The target is a bacterial cupin domain-containing protein.

Target sequence: MKKNANLYDPSSASLSEEVTETLYVDEWVRIERIISTGQASPEGFWYDQKENEWVCVLEGQGAIQWEDGSTKVLDRGEWVLIPAHVRHRVLSTSATPPCIWLAFFWKC

Starting nanobody, numbered sequentially along the chain: EVQLVESGGGLVQPGRSLTLSCAASGFTVSPSTMGWYRQAPGKQRELVALIYNDITDYADSVKGRFTISRDNAKNSIYLQMNSLRPEDTALYYCAKALMQGHFQGEEEYGYWGQGTQVTVSS

The predicted pose of the binder on its target:
């Protein structure tokens, strides 16, 4: 990331794939902004991450599904903490407006 | 249709260098999370290097010797392998993740090439 930017500015969004931007990274933590325009995890795909993740929705709506079938729909301002190795997938994201995520990743 | 075609493998002597190429089609490499994996005979496939946005990451065994890079104009990624050792002998695969993210586990990669063999021996 070259400079601090407005997290709510979706001008880098892509209709074909999510756009991820690294806001900060070191040996302990990674901070990303992610812009989705309707993308979701393919059927059968599960994230199984070594990092803990704290993620919130800044704009639009995103839905997360856990392996047990439970879901959480995140509207603007809502967040979730996903511990390391907790399997989850992106069930849906809004396209209009784009879903803007802010995510923090850190090691156990 | 997503396709990944590796090339550049071969037989080389220890201490020499080799560059692997992965030509991609059906998607754009720039926004994608991509990686190089390798599998030695009788071993599990292991991550060698990944590229995710402007972040690169490497297996400890190759840090300082291998460099992953991306050429958006050729829609390709590369693995520059310097100071090759016999333990680098493996079938090397190019892989594309199904989602964007910093993925070190092979389960997050849904598209794989056929692999290119690298053999390092005297």
């Amino acid at each position: 990331m070259k400079k601090n930017a407005n997290l709510y500015d979706p001008s880098s969004a892509s209709l074909s794939e999510e756009v991820t931007e690294t806001l900060y990274v070191d040996e302990w933590v990674r901070i990303e902004r992610i812009i989705s325009t309707g993308q979701a995890s393919p059927e059968g795909f599960w994230y199984d991450q070594k990092e803990n993740e704290w993620v919130c929705v800044l704009e639009g709506q995103g839905a997360i599904q856990w392996e047990d079938g439970s879901t959480k729909v995140l509207d603007r301002g809502e967040w979730v903490l996903i511990p390391a190795h907790v399997r989850h997938r992106v069930l849906s994201t809004s396209a209009t407006p784009p879903c803007i995520w802010l995510a923090f990743f850190w090691k156990c | 249709e997503v396709q990944l075609v590796e090339s550049g493998g071969g037989l080389v002597q220890p201490g020499r260098s080799l560059t692997l190429s992965c030509a991609a089609s059906g998607f754009t490499v720039s926004p994608s999370t991509m990686g190089w994996y390798r599998q030695a005979p009788g071993k599990q496939r292991e991550l060698v290097a990944l590229i995710y946005n402007d972040i690169t990451d490497y297996a400890d065994s190759v840090k300082g010797r291998f460099t992953i890079s991306r050429d958006n104009a050729k829609n390709s990624i590369y693995l520059q392998m310097n100071s090759l050792r016999p333990e680098d002998t493996a079938l090397y695969y190019c892989a594309k993740a199904l989602m964007q993210g910093h993925f070190q586990g092979e389960e997050e990669y849904g598209y794989w090439g056929q692999g290119t063999q690298v053999t390092v021996s005297s």

All structures and binding effects here are computed, and however reasonable they look, none has been measured.

Round 1 substitutes Y to R at position 52, in the binder's CDR2. The starting design cannot be placed reliably on the target, so what Y52 touches is unknown. The substitution is predicted to diminish binding. The variant's placement is also uncertain, leaving no contacts to explain the result, and the starting design remains the incumbent, the best so far.

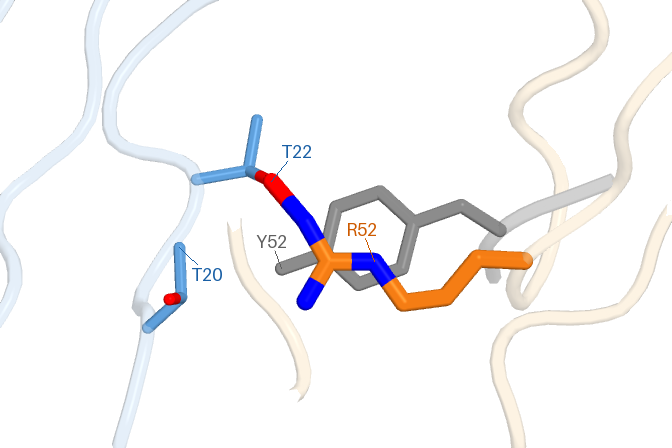
Y to R at binder position 52 near target T20 and T22, with the old binder laid onto the new pose (old side chain gray, new one orange, target residues blue). Here and below, any dashes link polar atoms that lie close in one sampled model; the text counts only contacts that most of the models share.

Round 2 changes E to D at position 108, in CDR3, where the glutamate has no dependable partners yet. Predicted affinity decreases, and E108 stays. Aspartate keeps the charge on a side chain one carbon shorter, but without a trustworthy pose it is unclear whether the lost reach matters.

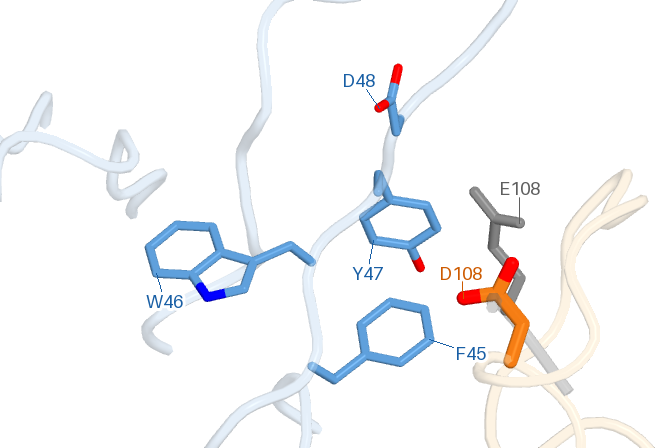
E to D at binder position 108, with target F45, W46, Y47 and D48.

Round 3 tries E to L at position 107, the neighboring CDR3 residue, whose contacts are likewise unknown. The predicted effect is negative, so the incumbent keeps E107. A charge has been traded for a hydrophobic group, but the modelled complex is too uncertain to say why that hurts.

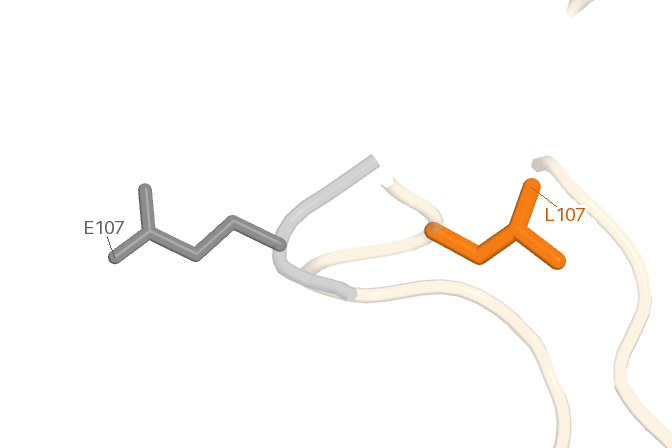
E to L at binder position 107, with the old binder laid onto the new pose and no target residue near enough to draw.

Round 4 substitutes Y to W at position 52, still with no clear picture of the tyrosine's surroundings. This is predicted to diminish binding, and Y52 is retained. The larger ring does not settle the binder into a definite position, so no structural reason can be given.

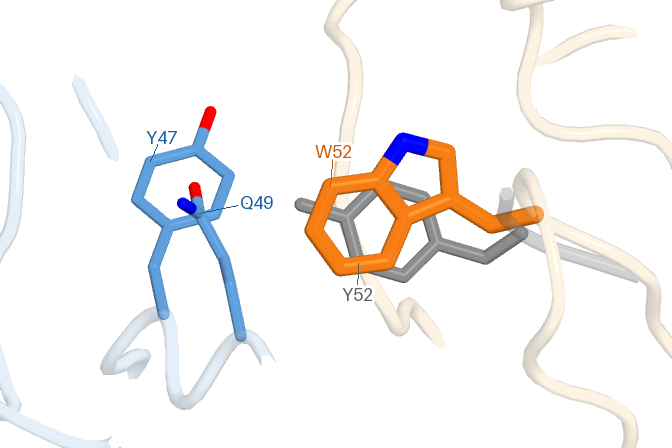
Y to W at binder position 52 near target Y47 and Q49, with the old binder laid onto the new pose.

Round 5 changes H to R at position 102, a CDR3 histidine with no assignable contacts. Predicted affinity increases, and the variant becomes the incumbent. The complex is now modelled with confidence: binder R102 forms a salt bridge with target E51 and lies against target R30, despite their shared positive charge. Arginine's long side chain probably gains more from packing and reaching the acid than it loses to repulsion.

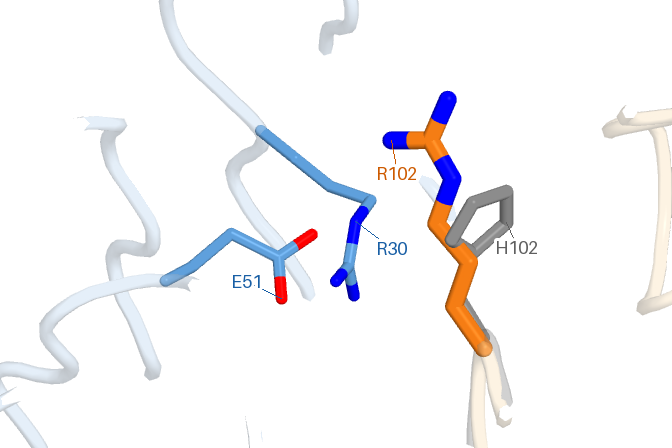
H to R at binder position 102, with target R30 and E51.

Round 6 combines P to H at position 31, in CDR1, with Q to P at position 100, in CDR3. Binder P31 only grazes target E17, while binder Q100 hydrogen-bonds to it. The pair is predicted to boost binding, and both substitutions are carried forward. H31 takes over hydrogen bonding to E17 and rests against target E17 and V19. P100 packs against target T20, and binder N53 gains a hydrogen bond to target T22. Broader contact with this stretch of strand may explain the gain, though neither substitution can be credited alone.

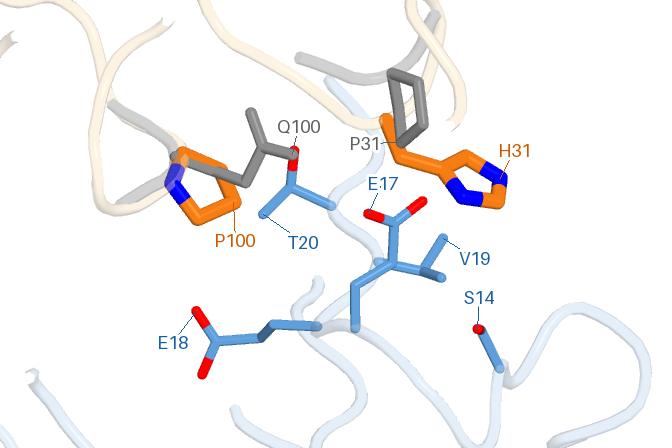
P to H at binder position 31 and Q to P at 100, with target S14, E17, E18, V19 and T20.

Round 7 tries F to L at position 103, in CDR3, where the phenylalanine contacts target F45 and Y47. The predicted effect is positive, and L103 joins the incumbent. Leucine touches only Y47, but the backbone of binder P100 now hydrogen-bonds to that tyrosine. The smaller side chain may let the loop seat better, which would outweigh the lost aromatic contact.

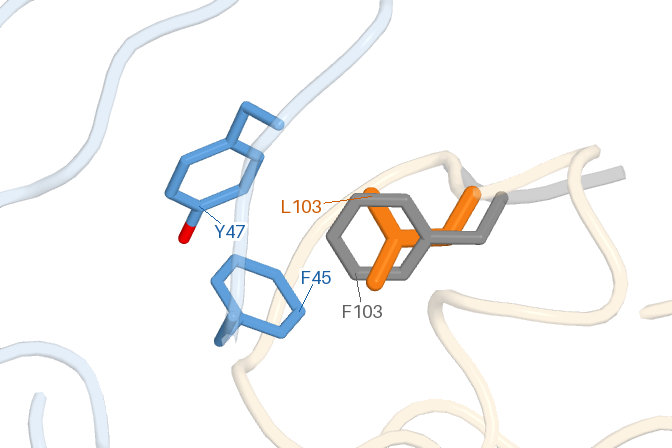
F to L at binder position 103, with target F45 and Y47.

Round 8 substitutes H to Y at position 31. The histidine both packs against target E17 and hydrogen-bonds to it. Predicted affinity is essentially unchanged, so H31 stays. Y31 keeps the packing without the hydrogen bond, suggesting that a ring lying against E17 supplies much of what this position contributes.

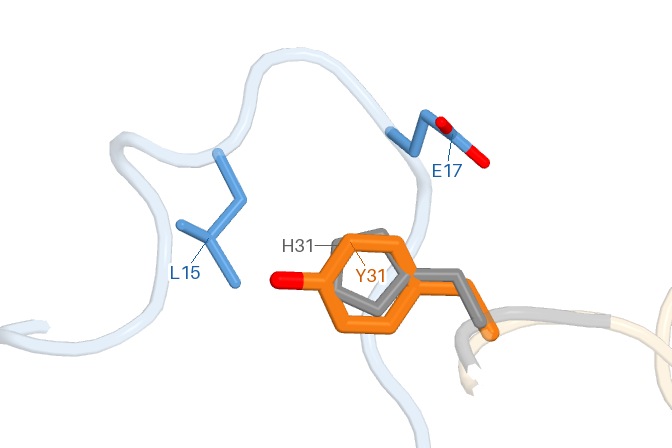
H to Y at binder position 31, with target L15 and E17.

Round 9 changes L to K at position 98, a CDR3 residue resting on target F45. The predicted effect is neutral, and the incumbent keeps L98. K98 contacts the same ring, and the hydrocarbon stem of lysine can plausibly stand in for leucine, with the charge adding no evident benefit.

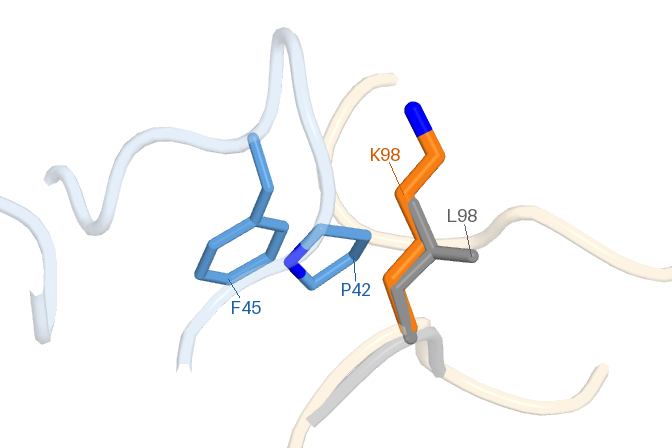
L to K at binder position 98, with target P42 and F45.

Round 10 pairs L to V at position 98 with R to D at position 102. Binder L98 touches target F45, while R102 lies along target R30 and bridges to target E51. Predicted affinity decreases sharply, and neither substitution is kept. The variant can no longer be positioned reliably, so its contacts are unknown. Valine may be too short for F45, and aspartate may be repelled by E51, but the two effects cannot be separated.

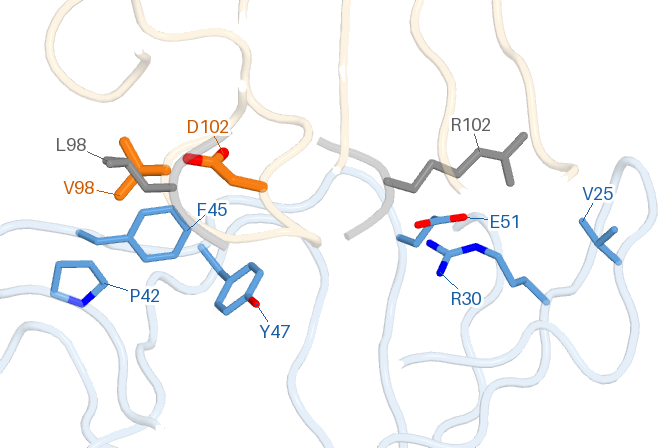
L to V at binder position 98 and R to D at 102, laid onto the earlier design's pose, with target V25, R30, P42, F45, Y47 and E51.

Round 11 combines H to N at position 31 with N to Y at position 53, in CDR2. Binder H31 packs and hydrogen-bonds with target E17, and N53 hydrogen-bonds to both the backbone and side chain of target T20. Together they are predicted to diminish binding, and the incumbent stands. N31 preserves both kinds of contact with E17. Y53 keeps the backbone bond but replaces the side-chain bond with packing, and binder P100 loses its contact with T20. Crowding around T20 is a plausible cause, although losing the ring at 31 could also contribute.

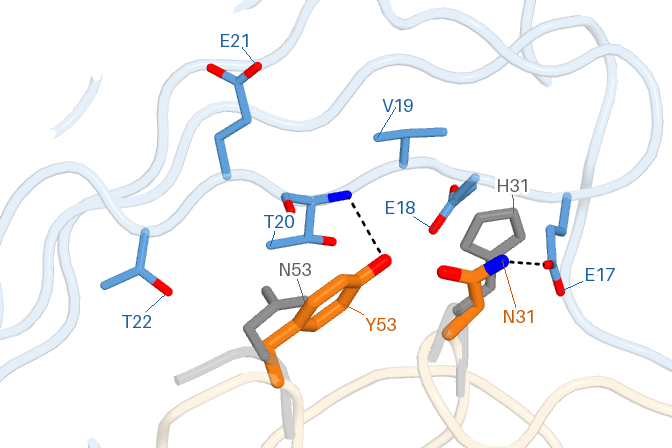
H to N at binder position 31 and N to Y at 53, with target residues E17 through T22.

Round 12 tries H to T at position 31 and P to T at position 100. In the incumbent, H31 engages target E17, while P100 sits against target T20 and bonds through its backbone to target Y47. The predicted effect is negative, and both are dropped. T31 hardly reaches E17, and T100 keeps the backbone bond but leaves T20. Binder Q104 gains a hydrogen bond to target K50, apparently too little to offset the combined losses.

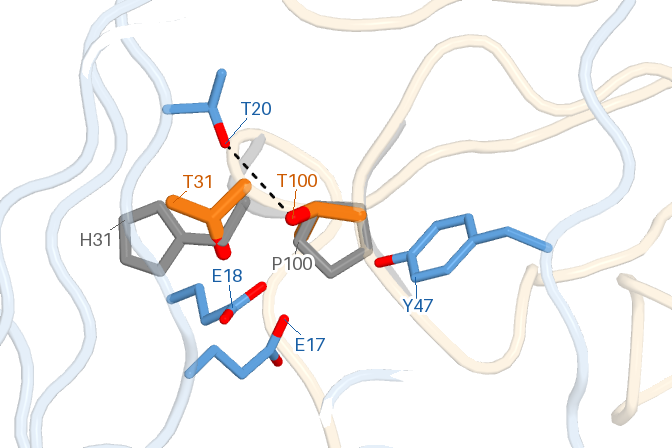
H to T at binder position 31 and P to T at 100, with target E17, E18, T20 and Y47.

Round 13 substitutes R to E at position 102, reversing the charge that sits beside target R30 and pairs with target E51. Predicted affinity decreases, so R102 remains. E102 makes a salt bridge with R30 but brings its negative charge near E51, and the packing against R30 is gone. Either charge thus meets both attraction and repulsion here, and arginine's length and packing may be what tip the balance.

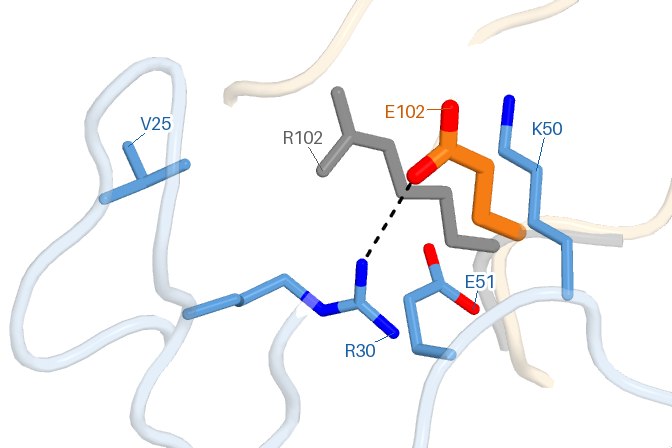
R to E at binder position 102, with target V25, R30, K50 and E51.

Round 14 changes P to M at position 100, where proline contacts target T20 and its backbone bonds to target Y47. Methionine is predicted to diminish binding and is not adopted. It retains both interactions, and binder Q104 gains a hydrogen bond to target K50, so the contacts do not explain the loss. Proline's restricted backbone may help hold CDR3 in a suitable shape.

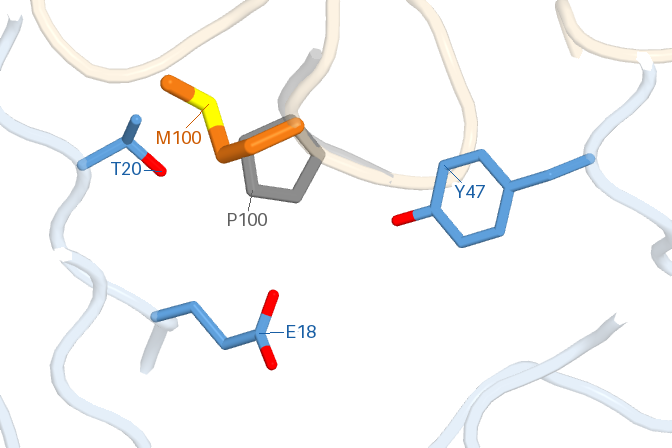
P to M at binder position 100, with target E18, T20 and Y47.

Round 15 pairs Y to R at position 52 with P to N at position 100. In the incumbent, Y52 packs against and hydrogen-bonds to target T20 and E32, and P100 links target T20 and Y47. The predicted effect is strongly negative, leaving the incumbent in place. No dependable pose emerges for the variant. Disturbing two partners of T20 at once may be responsible, though each substitution's share is unknown.

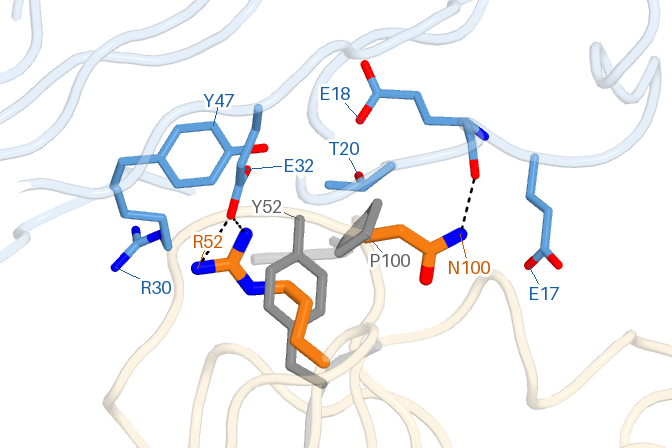
Y to R at binder position 52 and P to N at 100, with target E17, E18, T20, R30, E32 and Y47.

Round 16 tries E to Y at position 108. The glutamate lies against target F45 and hydrogen-bonds to the backbone of target D48. The substitution is predicted to boost binding, and Y108 enters the incumbent. Tyrosine has the same partners, so these alone do not explain the gain. Its ring may suit F45 better than a charged group does, and a need for reach would fit the poorer result with aspartate in round 2.

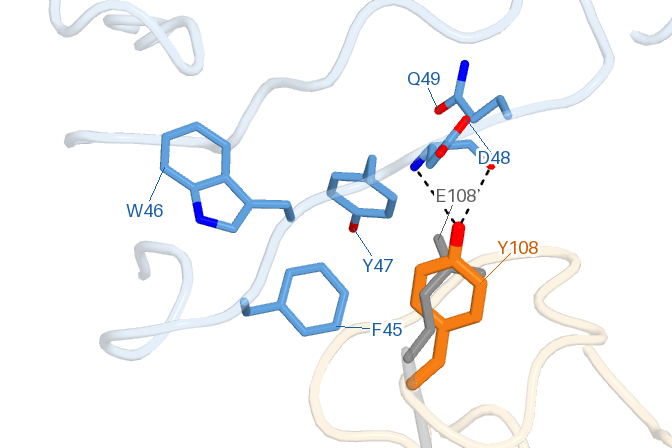
E to Y at binder position 108, with target F45, W46, Y47, D48 and Q49.

The best design overall is the round 16 variant, carrying H31, P100, R102, L103 and Y108. Its interface is modelled with confidence, and its predicted binding is far better than that of the start.

Final sequence: EVQLVESGGGLVQPGRSLTLSCAASGFTVSHSTMGWYRQAPGKQRELVALIYNDITDYADSVKGRFTISRDNAKNSIYLQMNSLRPEDTALYYCAKALMPGRLQGEEYYGYWGQGTQVTVSS

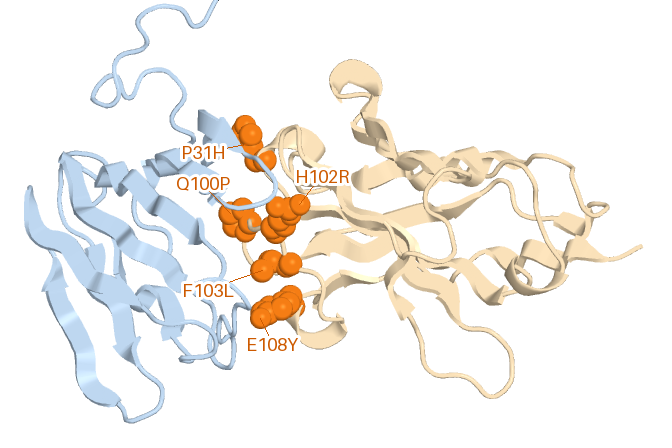
The whole final complex, with the target pale blue, the binder pale orange and side chains that differ from the start as orange spheres.

Against this target, the predictions favor a CDR3 that covers target F45 and Y47 with nonpolar and aromatic side chains. Binder L98, M99, L103 and Y108 do this, with M99, never varied, also spanning target A40 to P42. Leucine is preferred to phenylalanine at 103, and tyrosine to glutamate at 108, while 98 tolerates lysine. Proline is favored at 100, between target T20 and Y47. Position 102 does best with arginine packed against target R30, although its salt bridge to target E51 is absent from the final model.

On the polar side of the site, the predictions favor hydrogen-bonding partners for target T20 and E32, supplied by binder Y52 and, for T20, N53. Target E17 takes hydrogen bonds from binder S32 and the T28 backbone, with a ring at binder position 31, histidine or tyrosine, packed alongside. The predictions argue against acids at binder position 102, arginine or tryptophan at 52, and giving up proline at 100. With less structural support, they also disfavor leucine at 107 and aspartate at 108.